The surface that this antibody Fv covered on its target, a DUF4259 domain-containing protein from an unclassified Nocardiopsis, was strongly acidic. Aspartates and glutamates lined its helices and loops, interrupted by aromatic side chains and a small patch of leucine and alanine.

Target sequence: MGTWGAGVFENDTAEDLLEALAPMDSGGRERLLVSVLAPAGSVDPAEALAGVALVAVGISGNPVFSGAEDHPGMENWFRRDSLVGICGIALRVLQVMENESHQYWNGWIDEDDKAEALVDVARMKSMLSGG

Starting antibody: VH: QVHLEESGGGLVKPGGSLRLSCVASGFDFSRYRMSWIRQAPGKGLEWLSYILKYPFVGSNADSMKGRFTISRDNARSSLYLQVHSLRVEDTAVYYCARRIKSPGKRSGAYDHWGQGTLVTVSS VL: QSALTQPPSASGTPGQRVTISCSGSSSDFRNYLWHWYQQLPGTAPKLLIYSDNRRPSGVPDRFSGSRSGTSASLAISGLRSEDEADYYCAATGYRNRGSVFGTGTKVTVL

Backbone model:
């Protein structure tokens, strides 16, 4: 199929983050992930959601999101004790982003794509809460 | 207003080197992937290289390996292309271009281009 | 692998519809996203269409894009003299970080 989905890893911003993380060692990966999830202003919402998905994948061991197959082993990119330490920050990002009034969602033109993206948001929340 | 302005082109002999610059304004340069694309006189467009918003990550087209080095300085909103071992066939207008960011989907398109800087390689 | 094939030229009279084809030779192009750029004489390229059929803000709806298989098409309806330019298709693969550009089509308004 020539059409790409609207999942959490299926956008230019998320793809750039994954491309940057893949060749890094574990220390570099952890520093970048923390930076992506930091509460400082200027955080890109698509980048932050991709960071949350990486936490969810690492904690659950389940790389369920479409696009993860391009990076085999991403569930092992981060040490579990590091992920546990930032899980609260990841959940806070989700709380902000799951609000459909957030201005990030105003930029979405196709309602079916937006609905698909929100399924991944709900999935991340379930994965982090179950974990 | 999004603006990209290239400089550093000029006349150079074969085997020479140049450093091309691109200064960005009107947007947060630090958040965008950038590329260099060139166009030989009377010819089409050729993608050369890209660099992610993460300054340590970038790549060149396979045909350019070893001759071109892309870099960026986010604090100065500037993109660079160091070109070495220039050949006559490298004569072209060199453009910097910003990769579009669109929620919901990958695109891979370039929504803003500079005016270009001419590199002429001649003996 | 290389370039995407376009006709070297196309023409029309004002008000007519002109279409430009773009085709890739590899089956891998079935999974690519397709883009179109307009280059007016002496200027830099300008994005007209991205991701097969999307228009950036400011591009009139008389420009439209479509794709089928490993091919894409740009349509210009209501042709105007200011549309006289070179037009380039481009394609971006699922795992590609760069673009493959077409050979270019010069549109002449008669």
């Amino acid at each position: 199929m020539g059409t790409w989905g609207a999942g959490v890893f299926e956008n230019d911003t998320a793809e750039d983050l994954l491309e940057a993380l893949a060749p890094m060692d574990s220390g570099g990966r952890e520093r970048l992930l923390v930076s992506v999830l930091a509460p400082a202003g200027s955080v890109d919402p698509a980048e932050a959601l991709a960071g949350v998905a990486l936490v969810a994948v690492g904690i659950s061991g389940n790389p369920v999101f479409s696009g993860a197959e391009d990076h085999p082993g991403m569930e092992n990119w981060f040490r579990r004790d590091s992920l546990v330490g930032i899980c609260g920050i990841a959940l806070r990002v989700l709380q902000v982003m799951e609000n459909e009034s957030h201005q990030y969602w105003n930029g979405w033109i196709d309602e079916d794509d937006k609905a698909e993206a929100l399924v991944d948001v709900a999935r991340m929340k379930s994965m982090l809460s179950g974990g | 207003q999004v603006h990209l302005e290239e400089s550093g082109g000029g006349l150079v002999k074969p085997g020479g080197s140049l450093r091309l610059s691109c200064v960005a304004s009107g947007f947060d340069f630090s958040r965008y992937r950038m590329s260099w694309i060139r166009q030989a006189p009377g010819k089409g467009l050729e993608w050369l290289s890209y660099i992610l918003k993460y300054p340590f990550v970038g790549s060149n087209a396979d045909s350019m390996k070893g001759r071109f080095t892309i870099s960026r300085d986010n604090a100065r909103s500037s993109l660079y292309l160091q070109v070495h071992s220039l050949r006559v066939e490298d004569t072209a207008v060199y453009y910097c271009a910003r990769r579009i960011k669109s929620p919901g989907k990958r695109s891979g398109a370039y929504d803003h281009w500079g005016q270009g800087t001419l590199v002429t390689v001649s003996s | 692998q290389s370039a995407l094939t376009q006709p070297p030229s196309a023409s029309g009279t004002p008000g007519q519809r002109v279409t430009i084809s773009c085709s890739g030779s590899s089956s891998d192009f079935r999974n690519y996203l397709w883009h179109w750029y307009q280059q007016l004489p002496g200027t830099a390229p300008k994005l007209l269409i991205y991701s097969d059929n999307r228009r950036p803000s400011g591009v009139p709806d008389r420009f439209s894009g479509s794709r089928s298989g490993t091919s894409a098409s740009l349509a210009i309806s209501g042709l105007r003299s200011e549309d006289e330019a070179d037009y380039y298709c481009a394609a971006t693969g699922y795992r590609n970080r760069g673009s493959v550009f077409g050979t270019g089509t010069k549109v002449t308004v008669l």

All structures and binding effects here were computed, not measured. Residues are numbered sequentially along each chain, without an antibody numbering scheme. Each step edited the running best, initially the starting antibody, and was compared with it.

Step 1 was heavy-chain Y50F/Y54M. Y50 had hydrogen-bonded to target E19, while Y54 lay against target D16, L17, A20 and L32 and hydrogen-bonded to E47. When these CDR-H2 edits were introduced, the predicted complex was far weaker. No reliable pose emerged, so the loss of both tyrosine hydroxyls was only a possible cause.

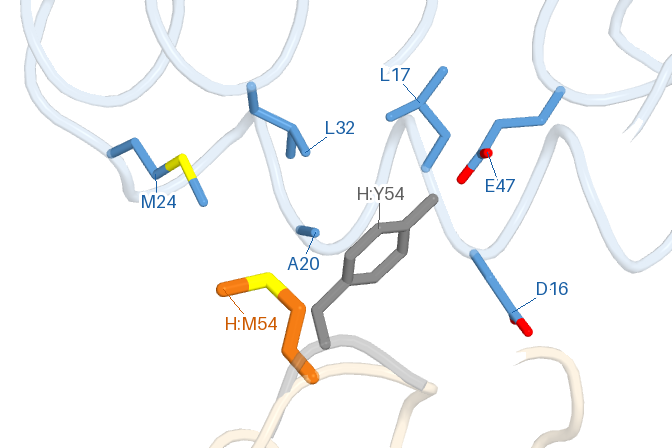
Heavy-chain Y54M is overlaid on the earlier pose near target D16, L17, A20, L32 and E47, with the old side chain gray, the new one orange and target residues blue. These views use one predicted model apiece and draw its polar contacts as dashes; the discussion ignores those that don't recur across predictions.

Step 2 combined heavy-chain L52W/light-chain R97V. The leucine had rested on target D16 and E19, and the arginine had touched E15 and formed a salt bridge with E19. With both edits, the binder's engagement was expected to be severely impaired. The variant could not be placed with confidence, though added bulk and a lost charge near target E19 were plausible culprits.

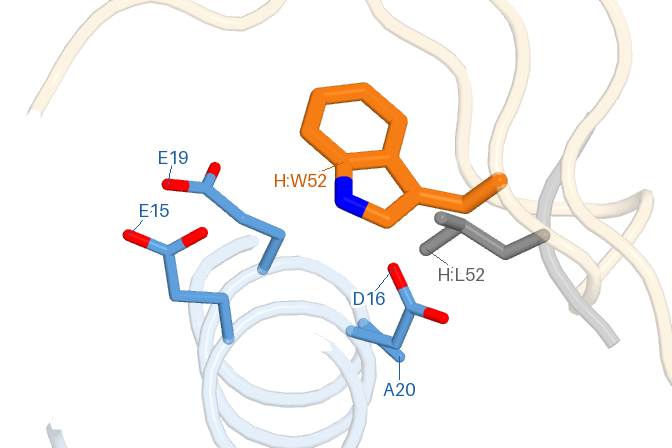
Heavy-chain L52W is shown with target E15, D16, E19 and A20.

Step 3, heavy-chain Y54R/G104L, replaced the tyrosine on the leucine and alanine patch and a CDR-H3 glycine that grazed target A6, E10 and W108. The modelled interaction suffered badly. There was no trustworthy pose to explain why, but a charged arginine may have suited that nonpolar patch poorly.

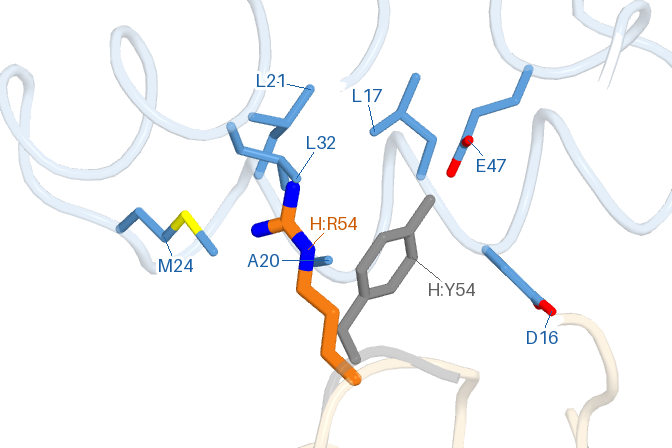
Heavy-chain Y54R is overlaid on the earlier pose near target D16, L17, A20, L32 and E47.

Step 4, heavy-chain G104H/light-chain Y94R, changed the same glycine and a CDR-L3 tyrosine that touched target W4 and hydrogen-bonded to D70. The predicted complex was tighter, and this became the running best. The histidine lay against target Y104 and W108, hydrogen-bonding to the former's backbone and to the latter. The arginine kept the W4 contact and formed salt bridges with target E10 and E69. Heavy-chain S102 also gained backbone hydrogen bonds to target D12. Either filling the aromatic site or matching the acidic loops could have helped.

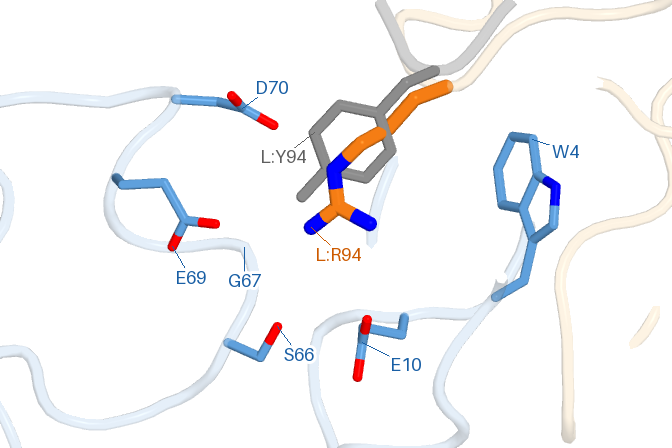
Light-chain Y94R is shown with target W4, E10, E69 and D70.

Step 5 was light-chain N31D/R94Y. N31 by now only brushed target W4, while R94 held the new salt bridges. Engagement was predicted to be preserved, and the running best stood. D31 remained marginal, and the restored tyrosine leaned on target D70. Heavy-chain R99 lost its salt bridge to target D12. The result hinted that heavy-chain H104 mattered more in step 4, although N31D clouded the comparison.

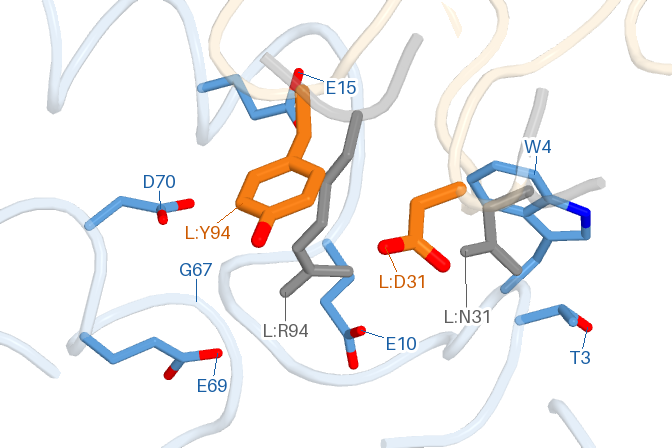
Light-chain N31D/R94Y is shown with target W4, E10, E69 and D70.

Step 6, heavy-chain R99I/light-chain T92N, replaced the arginine paired with target D12 and a threonine that skimmed W4. The computed interaction suffered greatly. Neither new residue held a steady contact, and heavy-chain R33 traded its salt bridge with target E19 for one with D12. Since step 5 had tolerated losing the R99 bridge, the missing positive charge or the wider rearrangement seemed a likelier cause.

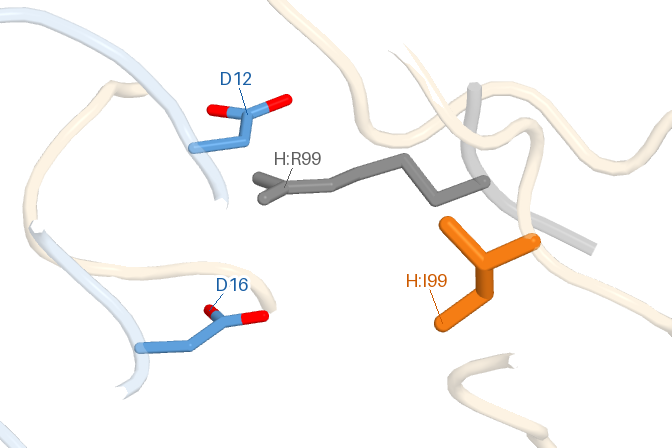
Heavy-chain R99I is shown with target D12 and D16.

Step 7 was heavy-chain L52I/S102T. The leucine had covered target D16, E19 and A20, and the serine's backbone had bonded to D12. With these edits, the modelled complex was weaker. Isoleucine reached only D16, threonine scarcely met target N11 and D12, and heavy-chain Y54 lost its packing against D16 and L17. Both new side chains branch close to the backbone, which may have distorted their loops.

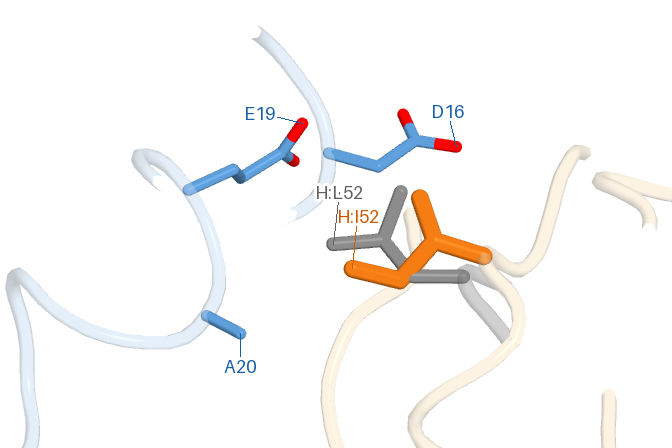
Heavy-chain L52I is shown with target D16, E19 and A20.

Step 8, light-chain R30P, altered a CDR-L1 residue with no lasting target contact. Engagement was expected to stay about the same, and the edit was not kept. Proline made no steady contact either, suggesting that this position lay outside the working interface.

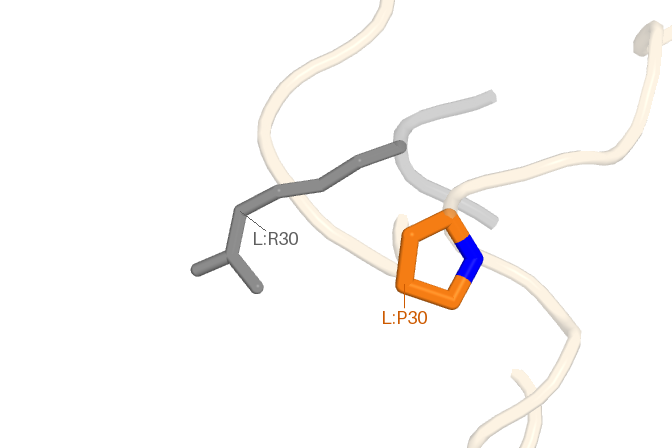
Light-chain R30P is shown with no target residue close enough to draw.

Step 9, heavy-chain L52K/S102N, returned to the leucine over target D16, E19 and A20 and the serine bonded to D12. The predicted interaction suffered. Asparagine retained the backbone bonds. Lysine formed a salt bridge with target E19 but left D16 and A20, and heavy-chain Y50 lost its hold on E19. The new charge pair probably could not repay that lost packing.

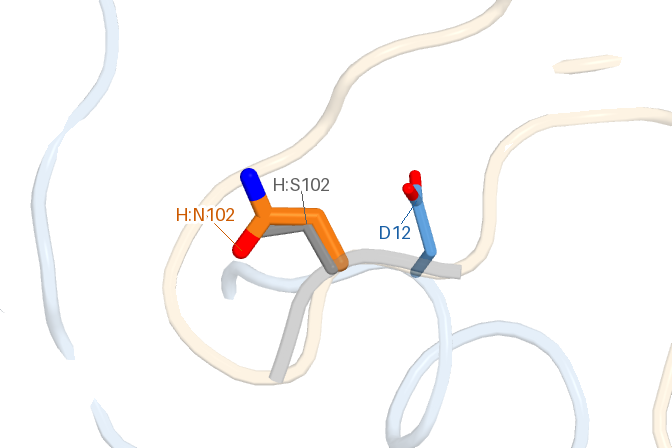
Heavy-chain S102N is shown with target D12.

Step 10 made heavy-chain Y54I alone, removing the ring that contacted target D16, L17, A20 and L32 and the hydroxyl bonded to E47. The computed complex was weaker. Isoleucine only grazed target E19, A20 and P23. Being hydrophobic was apparently insufficient without tyrosine's reach and polar tip.

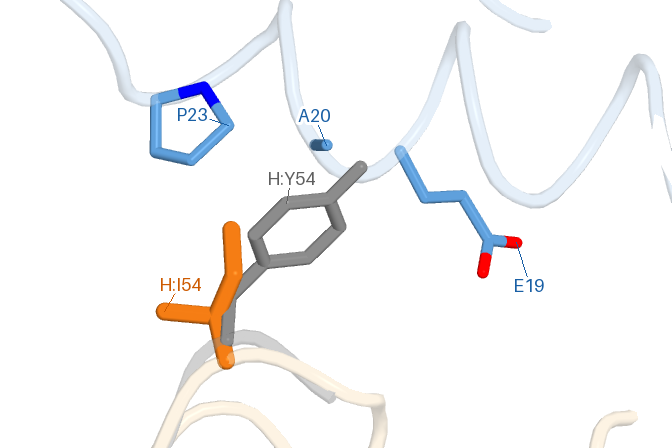
Heavy-chain Y54I is shown near target E19, A20 and P23, with the old binder overlaid on the new pose.

Step 11, light-chain L33P, replaced a leucine resting on target W4. With proline there, engagement was predicted to be greatly impaired. Proline still touched W4, although heavy-chain K105 lost its packing against target D113. These contacts did not explain so large a drop; proline may have strained the CDR-L1 backbone.

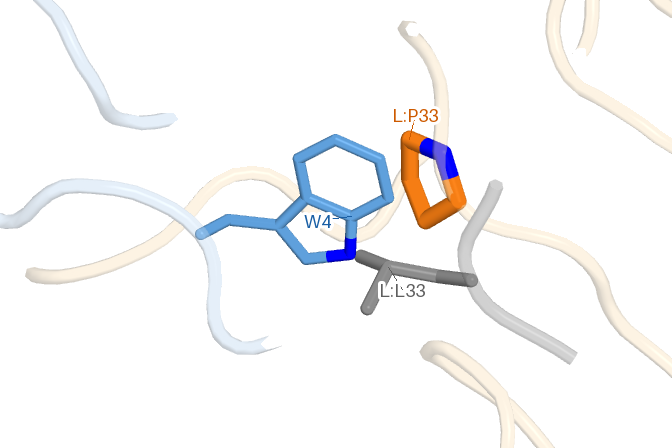
Light-chain L33P is shown with target W4.

Step 12, heavy-chain L52F, put a ring in place of the leucine on target D16, E19 and A20. The modelled interaction suffered. Phenylalanine touched the same residues, but heavy-chain R33 and Y50 both lost their bonds to target E19, suggesting that the larger side chain crowded its neighbours.

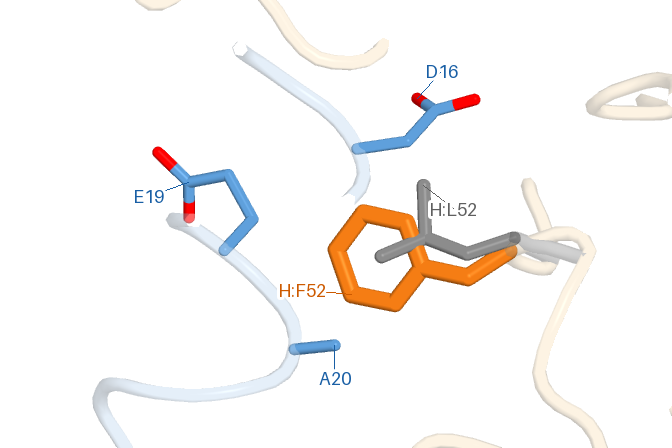
Heavy-chain L52F is shown with target D16, E19 and A20.

Step 13 was heavy-chain K101N/S107T, both in CDR-H3. The lysine had formed a salt bridge with target D44, and the serine had hydrogen-bonded to D12. When the pair was introduced, the predicted complex was tighter, making it the running best. Asparagine hydrogen-bonded to target T13, including its backbone, while threonine kept the D12 bonds and added packing. Heavy-chain K105 gained a backbone bond to target D12 as heavy-chain R99 lost its bridge there. A closer fit around this stretch of helix probably helped, though neither edit was tested alone.

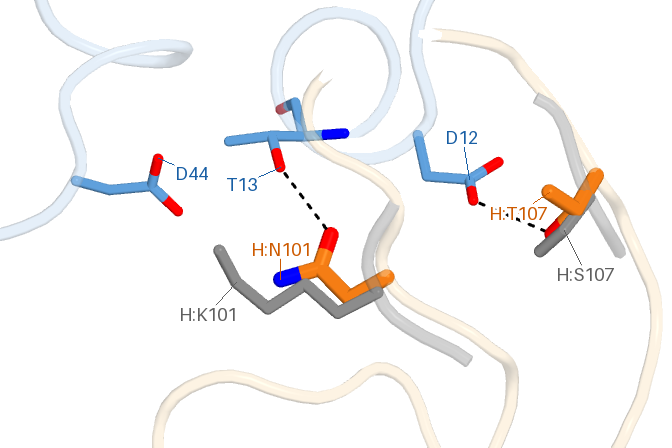
Heavy-chain K101N/S107T is shown with target D12, T13 and D44.

Step 14, heavy-chain Y54V/S102W, changed the tyrosine then contacting target L17, A20, L32 and E47, and the serine bonded to D12. Engagement was expected to be sharply impaired. Tryptophan preserved the backbone bonds, whereas valine hardly reached A20 and L32. The vacated patch was a likely cause, in line with step 10, but tryptophan's bulk may have contributed.

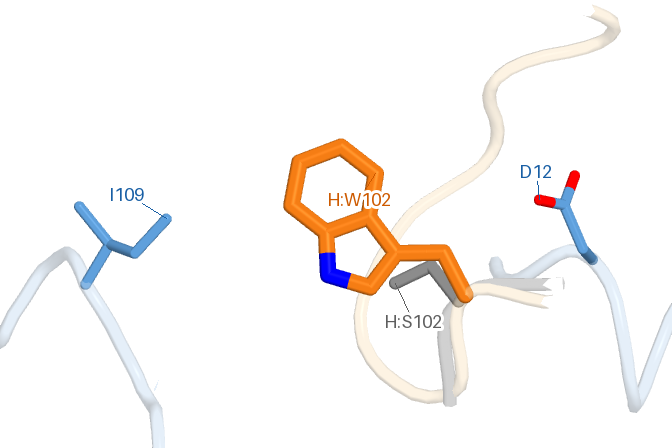
Heavy-chain S102W is shown with target D12 and I109.

Step 15 made heavy-chain S102N alone, at the serine whose backbone held target D12. The predicted interaction benefited, and the edit was kept. Asparagine made the same bonds, so its own contacts did not explain the gain. Elsewhere, heavy-chain P103 gained a backbone hydrogen bond to target Y104, heavy-chain R33 settled against D16 while losing E19, and light-chain R95 paired with target E19. The effect was probably indirect, and it pointed to heavy-chain L52K as the liability in step 9, albeit in a different background.

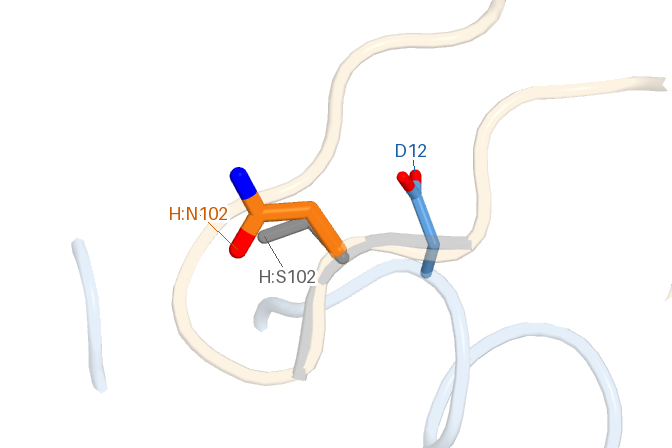
Heavy-chain S102N is shown beside target D12.

The best design overall carried heavy-chain K101N/S102N/G104H/S107T and light-chain Y94R. It was predicted to bind far better than the starting antibody, with a confidently modelled interface.

Final antibody: VH: QVHLEESGGGLVKPGGSLRLSCVASGFDFSRYRMSWIRQAPGKGLEWLSYILKYPFVGSNADSMKGRFTISRDNARSSLYLQVHSLRVEDTAVYYCARRINNPHKRTGAYDHWGQGTLVTVSS VL: QSALTQPPSASGTPGQRVTISCSGSSSDFRNYLWHWYQQLPGTAPKLLIYSDNRRPSGVPDRFSGSRSGTSASLAISGLRSEDEADYYCAATGRRNRGSVFGTGTKVTVL

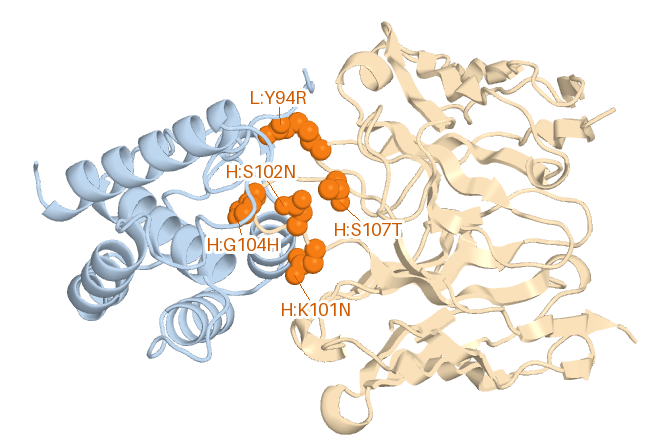
The whole final complex is shown with the target pale blue, the binder pale orange and side chains that differ from the start as orange spheres.

Against this target, the predictions favored a CDR-H3 fitted closely around target D12 and T13, with asparagines at heavy-chain 101 and 102 and threonine at 107, plus histidine at 104 against target Y104 and W108. In CDR-H2, they favored tyrosine at heavy-chain 54, spanning the nonpolar patch to target E47, and leucine at 52, where every variant with a different shape or charge fared worse. Basic residues met the surrounding acids, notably heavy-chain R33, K53, R99, K105 and R106 and light-chain R95. Light-chain L33 and R94 covered target W4, although tyrosine also appeared acceptable at 94.

The predictions disfavored replacing heavy-chain L52 or Y54, placing proline at light-chain 33, and the paired edits that removed heavy-chain R99 or light-chain R97. Even on so acidic a surface, an extra salt bridge did not guarantee a predicted gain, and giving one up was acceptable when hydrogen bonds and close packing took its place.